Interviewer: The target is phosphoribosyl-AMP cyclohydrolase from Candidatus Altarchaeales, possibly just one domain of it: MDNFDLYTVISQDYKTNEILMVAYANDEAVIKTFETGKVHYFSTSRKQLWLKGETSGHFQYVKEMDIDCDGDTILYKIEQKGAACHTGNRSCFFRRIEK

The starting design is a 94-residue minibinder: NEKEEFLKDLKNIKDSKAAFKLIKSIAKSDKNKKIKSYADIKKKYKSPIEYLIDLLKNEKKDAGFLFDIKLFIKMLPESKEKEKLKEAYLKAVQ

Folding the sequences together gives this model.
């Protein structure tokens, strides 16, 4: 059975197309996101659901929800309140690897 | 409106906003050009569950349909109808 217990989630700014962060979600997190319009993730280290922004106020409001062709990666196009990254940066992809 | 009709047709559904979004997404993606909304489903089927069972039996399924239907199943209260849909789903993924 192709039960995808864990999805890779890419969160993208719906206006700028900036990639903000990558995290995980289980079925419950996806259902809660659908129901509330606010992105929920699943913490693999804590093995629990978390509502993005619950503590910081930096919620992610969903505008579009896409599933990839293999059914294991979800793209959320979102309105990001404040910083997506715990470092205070808007995106978790704030450092360039120089070549 | 279509959401109110949906909730009347599927009493006791969990996460009703999410479930309605899923059935709309499935209808919009259906290859049958006569089915694009919940209203279209209601014209042809006794329930959204009957629609999904028919869809699982009669079409080659991509990952998007299977994703939506799996989540929809998890939102249903326990019932014989839910078990029938689960059986159809499991056959479709084999």
């Amino acid at each position: 059975m192709d039960n995808f217990d864990l999805y890779t989630v890419i969160s993208q700014d719906y206006k700028t197309n900036e990639i903000l962060m990558v995290a995980y979600a289980n079925d419950e997190a996806v259902i809660k996101t659908f129901e509330t319009g606010k992105v929920h993730y699943f913490s693999t280290s804590r093995k629990q659901l978390w509502l993005k922004g619950e503590t910081s106020g930096h919620f992610q409001y969903v505008k579009e929800m896409d599933i990839d062709c293999d059914g294991d990666t979800i793209l959320y196009k979102i309105e990001q309140k404040g910083a997506a990254c715990h470092t205070g940066n808007r995106s978790c992809f704030f450092r360039r690897i120089e070549k | 409106n279509e959401k109110e009709e949906f909730l009347k047709d599927l009493k006791n559904i969990k996460d009703s906003k999410a479930a309605f979004k899923l059935i709309k997404s499935i209808a919009k993606s259906d290859k049958n050009k006569k089915i694009k909304s919940y209203a279209d489903i209601k014209k042809k089927y006794k329930s959204p569950i009957e629609y999904l069972i028919d869809l699982l039996k009669n079409e080659k399924k991509d990952a998007g349909f299977l994703f939506d239907i799996k989540l929809f199943i998890k939102m249903l209260p326990e019932s014989k109808e839910k078990e029938k849909l689960k059986e159809a789903y499991l056959k479709a993924v084999q």

How does it sit?

Designer: Binder helix 5 lays F67 against target Y7, I67 and I74, and L71 against target V30 and I31, while K70 and K74 form salt bridges with target D27. Helix 2 covers target F34 and E35. These structures, and every change in binding, are computed predictions rather than measurements.

Interviewer: What does the replacement M75→E do?

Designer: Its predicted effect is negative. The helix 5 methionine rests on target I31, and a charged glutamate probably suits that hydrophobic neighbour poorly. The variant has no reliable placement, so its new contacts are unknown.

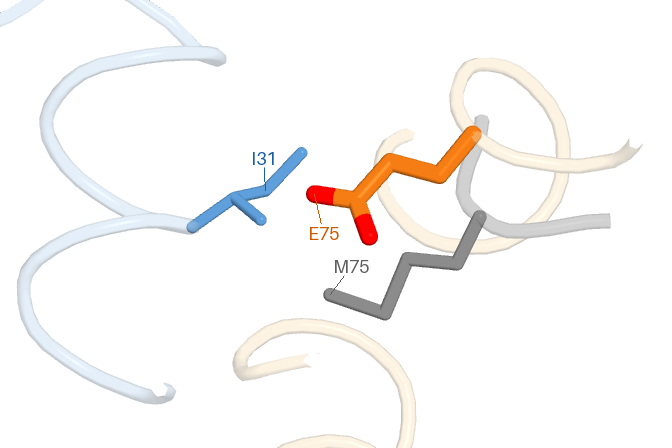
M75→E beside target I31, overlaid on the earlier pose, with the old side chain gray, the new orange and target residues blue. Here and below, any dashes link polar atoms that lie close in one sampled model; the text follows the consensus of the predictions, so the two can differ.

Interviewer: And D15→G/S16→R/L71→I?

Designer: This variant is inferior by the score. Binder D15 lies against target E35, which S16 only grazes. Isoleucine branches nearer the backbone than leucine and may fit target V30 and I31 less well, but the pose is uncertain and no replacement can be singled out.

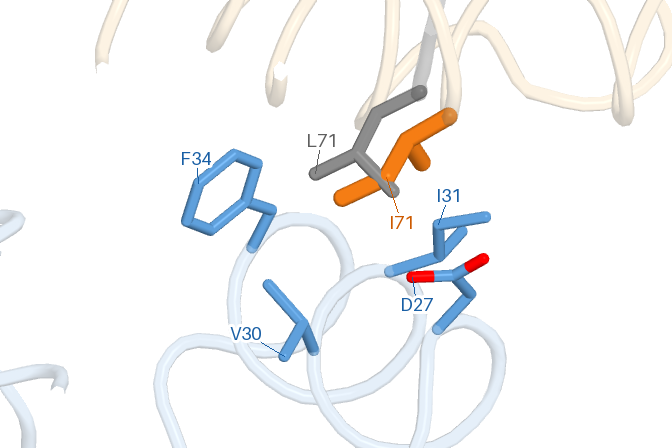
L71→I overlaid on the earlier pose, with target D27, V30, I31 and F34.

Interviewer: What about K70→H/K74→H?

Designer: The predicted effect is negative. Both lysines pair with target D27, and K70 also hydrogen-bonds to target Y7 and the backbone of target F4. Histidine, shorter and mostly neutral, probably cannot sustain the salt bridges, though no dependable pose confirms this.

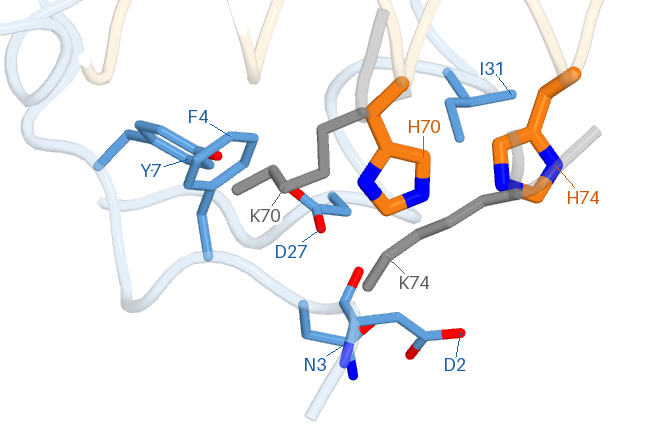
K70→H/K74→H with target F4, Y7, D27 and I31.

Interviewer: How does D15→Y fare?

Designer: It is superior by the score and becomes the running best. The aspartate, in a binder loop, puts a negative charge beside target E35. Tyrosine removes that charge, keeps the contact and also reaches target I31. Both reduced repulsion and added packing plausibly help.

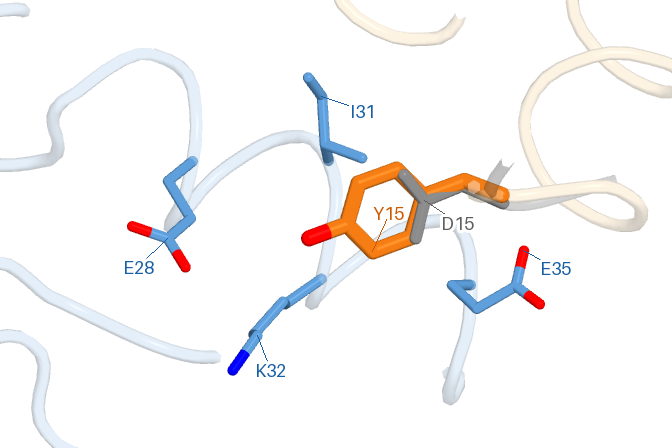
D15→Y with target E28, I31, K32 and E35.

Interviewer: With that in place, what of A63→F/F67→M/K86→H?

Designer: The predicted effect is strongly negative. In the running best, binder A63 touches target D70, K86 touches target M1, and F67 sits on its hydrophobic patch. Losing that ring may be costly, but three simultaneous changes and an unresolved pose leave the cause open.

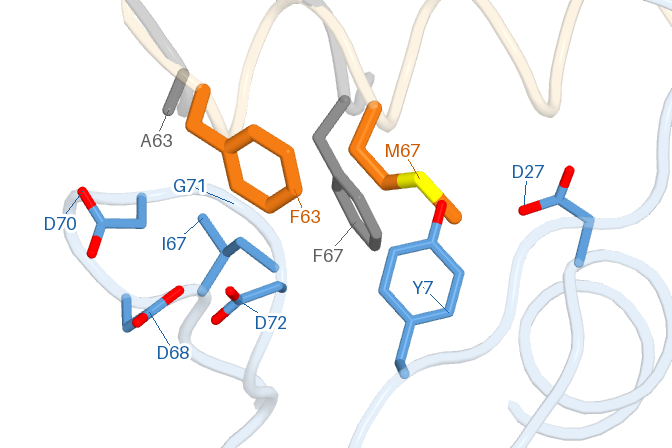
A63→F/F67→M overlaid on the earlier pose, near target Y7, I67 and D70.

Interviewer: And A63→K/L71→N/K74→L?

Designer: By the score, it is far inferior. Binder L71 now spans target D27, V30, I31 and F34, a mostly nonpolar surface that asparagine probably suits badly. Leucine cannot replace K74's salt bridge to target D27. Without a trustworthy pose, whether the new lysine reaches target D70 is unknown.

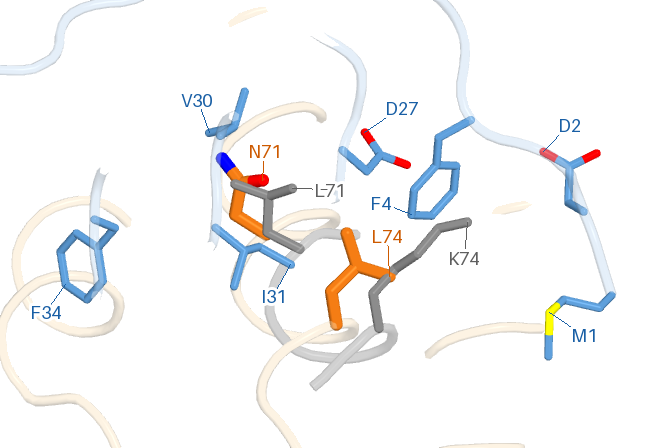
L71→N/K74→L with target M1, D27, V30, I31 and F34.

Interviewer: What does K70→M do alone?

Designer: It has a large negative predicted effect. In the running best, this lysine bridges target D5 and D27 and hydrogen-bonds to target Y7. The variant cannot be placed confidently, but methionine keeps much of lysine's length, which suggests that the charged tip is what matters.

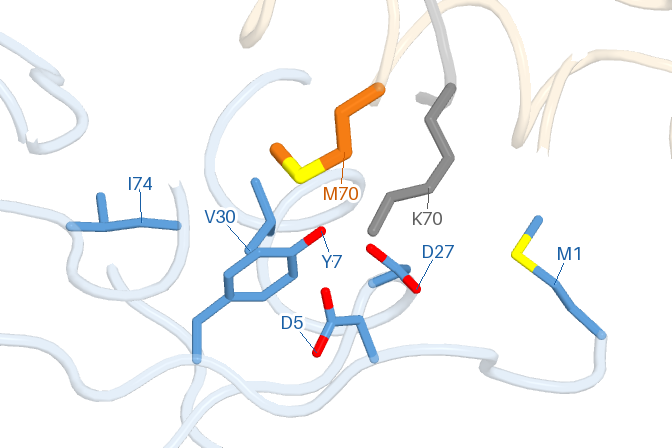
K70→M with target M1, D5, Y7 and D27.

Interviewer: How about L22→I/A63→I/D68→L?

Designer: That variant is far superior by the score, and all three replacements join Y15 in the running best. Binder I22 keeps leucine's contact with target F34, and I63 touches target G71 as well as D70. Binder D68 has no stable partner, whereas L68 reaches target F34, as does binder K21. Binder L71 leaves that ring, and K70 and I73 leave target M1. A more hydrophobic surround for the ring may explain the gain, though no replacement is isolated.

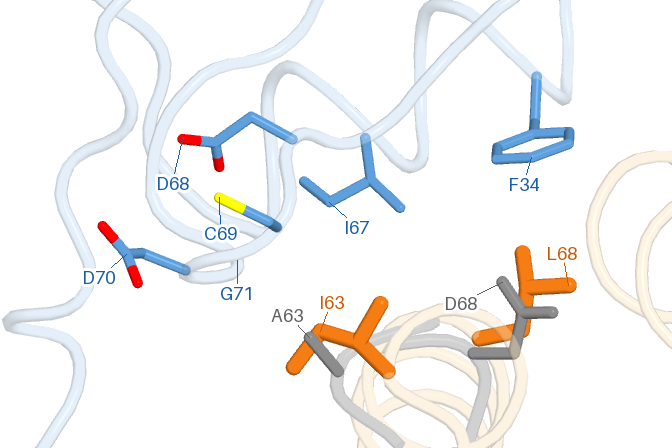
A63→I/D68→L with target F34, D70 and G71.

Interviewer: What happens with S16→D/A18→S/K21→A?

Designer: The predicted effect is strongly negative. Binder positions 18 and 21 still touch target F34, but K21's hydrogen bond to its backbone disappears, and D16 finds no lasting partner. The backbone hydrogen bonds from binder K17 and A18 to target E35 also go, along with Y15's contacts to target E28 and K32. Helix 2 seems to sit less snugly.

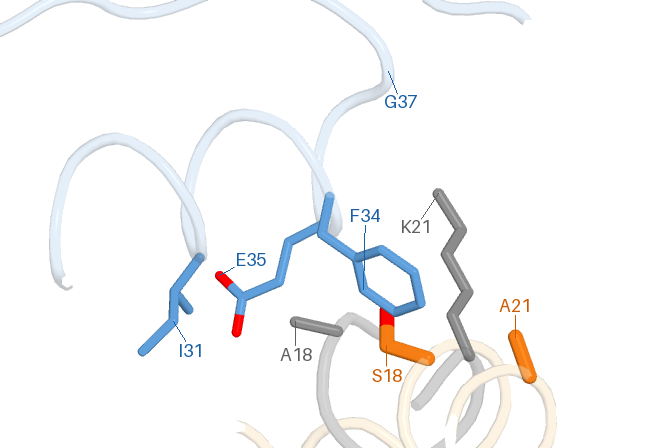
A18→S/K21→A with target I31, F34, E35 and G37.

Interviewer: And I49→V?

Designer: It is far inferior by the score. Neither side chain at this helix 4 position consistently touches the target. Binder I63 loses contact with target D70, but that hardly explains so large a drop.

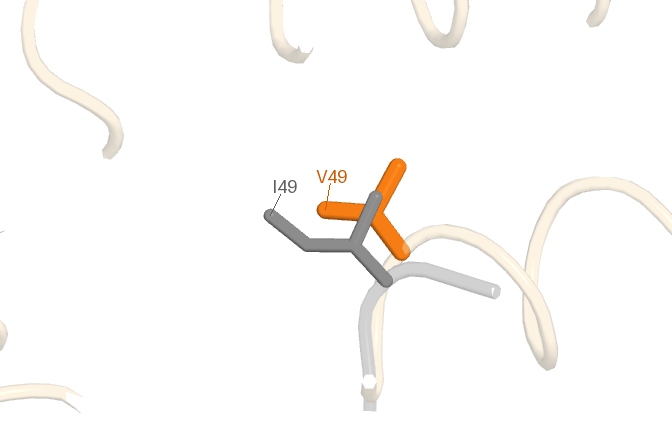
I49→V, with no target residue close enough to draw.

Interviewer: What about D9→E?

Designer: Here the predicted effect is negative. Both acids, on helix 1, lack a regular target partner. Binder K70, I73 and Y89 gain contact with target M1 while F67 loses target M65, which offers no clear explanation.

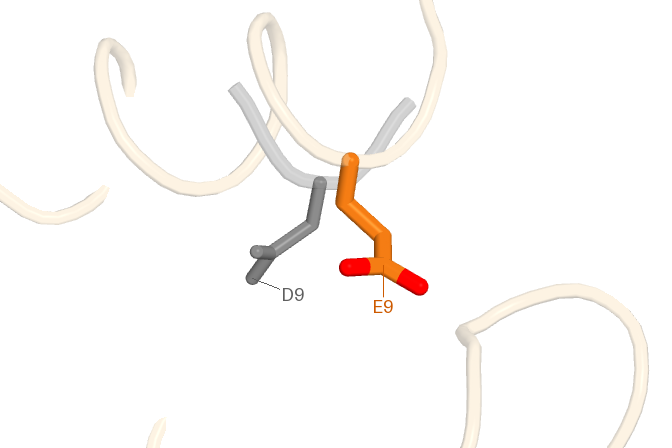
D9→E, with no target residue within drawing range.

Interviewer: How does Y15→H/F67→L compare?

Designer: It is far inferior to the running best by the score. Histidine keeps target I31 but loses tyrosine's hydrogen bond to target E28 and its packing against K32 and E35. Leucine keeps target Y7 and I67 but misses M65 and I74. Both smaller side chains cover less surface, and either could be responsible.

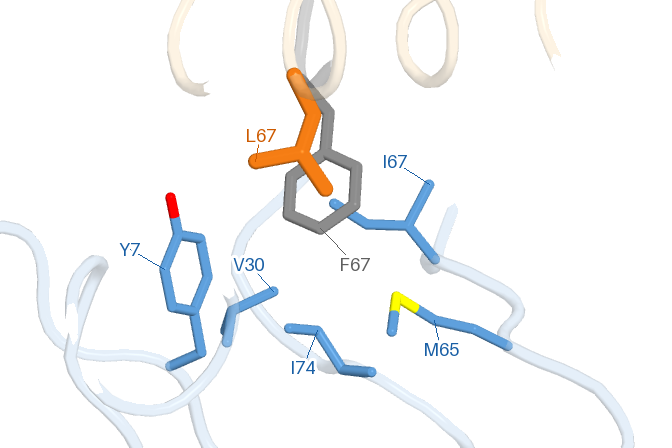
F67→L with target Y7, V30, M65, I67 and I74.

Interviewer: And L68→P?

Designer: The predicted effect is negative. Proline gives up leucine's contact with target F34, although binder L71 returns to that ring. Lacking a backbone amide hydrogen, proline may also distort helix 5, where the contacts of binder I63 and F67 shift.

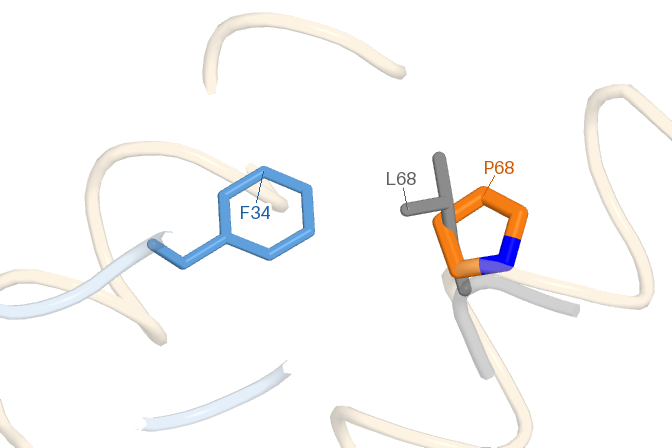
L68→P with target F34.

Interviewer: What does A18→L/K31→S give?

Designer: A strongly negative predicted effect. Leucine still touches target F34, but binder positions 17 and 18 lose their backbone hydrogen bonds to target E35, and Y15 loses target E28 and K32. Binder position 31, in a loop, has no consistent target contact either way, so crowding at position 18 is the likelier cause.

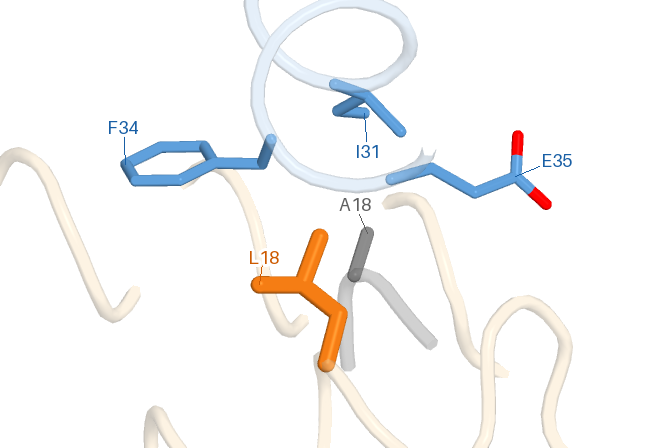
A18→L with target I31, F34 and E35.

Interviewer: And A18→S/E50→D/E87→K?

Designer: By the score, this variant is far inferior. Binder positions 50 and 87 hold no steady contacts before or after. The same bonds to target E35 and the same Y15 contacts vanish again. That recurring pattern suggests even serine is too large or too polar at position 18, though it is never changed alone.

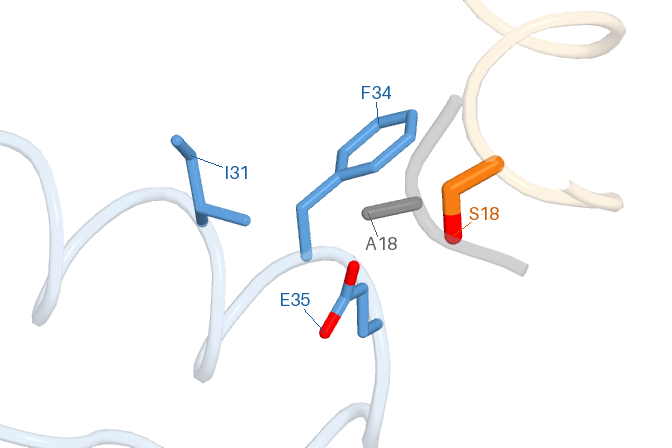
A18→S with target I31, F34 and E35.

Interviewer: What about L55→I/G64→K?

Designer: The predicted effect is positive, making this the running best. Binder position 55, on helix 4, stays off the interface, and position 64 only brushes target I67 with either residue. Binder L71 regains target F34 as L68 loses it, while I63 loses target G71 and F67 loses target M65. These contacts don't explain the gain, although replacing flexible glycine might steady helix 5.

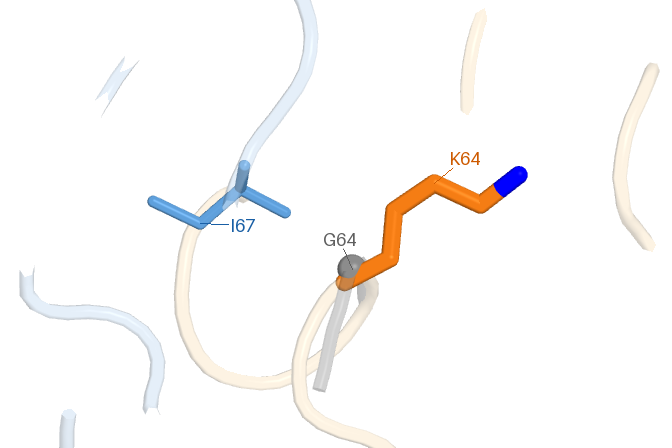
G64→K with target I67.

Interviewer: Which design is best overall?

Designer: The one carrying D15→Y/L22→I/L55→I/A63→I/G64→K/D68→L. It is far superior to the start by the score, and its interface is confidently predicted.

Its sequence is: NEKEEFLKDLKNIKYSKAAFKIIKSIAKSDKNKKIKSYADIKKKYKSPIEYLIDILKNEKKDIKFLFLIKLFIKMLPESKEKEKLKEAYLKAVQ

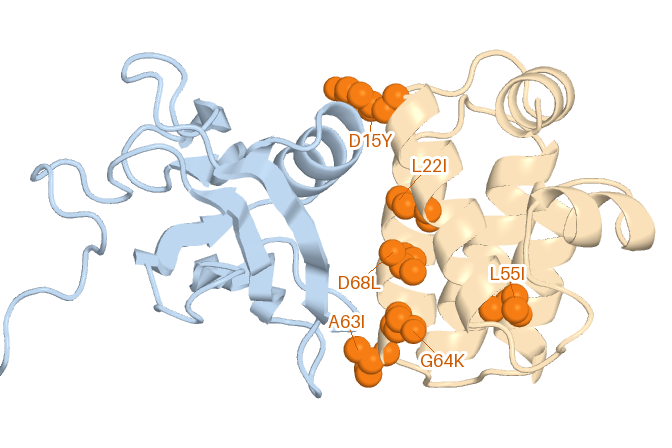
The whole final complex, with the target pale blue, the binder pale orange and side chains that differ from the start as orange spheres.

Interviewer: So what does this target want from a binder?

Designer: The predictions favor hydrophobic packing next to well-placed positive charge. On binder helix 5, that means phenylalanine at 67 for target Y7, I67 and I74, leucine at 71 and methionine at 75 around target I31, and lysines at 70 and 74 for target D27, with K70 also reaching target D5.

Around helix 2, they favor tyrosine over aspartate at 15, a small alanine at 18 that lets the backbone approach target E35, and K21 and I22 against target F34. Binder I22, I63 and L68 are favored as a group, as are I55 and K64, without individual credit.

The predictions argue against acids beside target E35 or I31, neutral residues in place of the bridging lysines, smaller side chains at binder 67, larger ones at 18, and proline within helix 5. Even a conservative replacement away from the interface, such as I49→V, can carry a large predicted cost.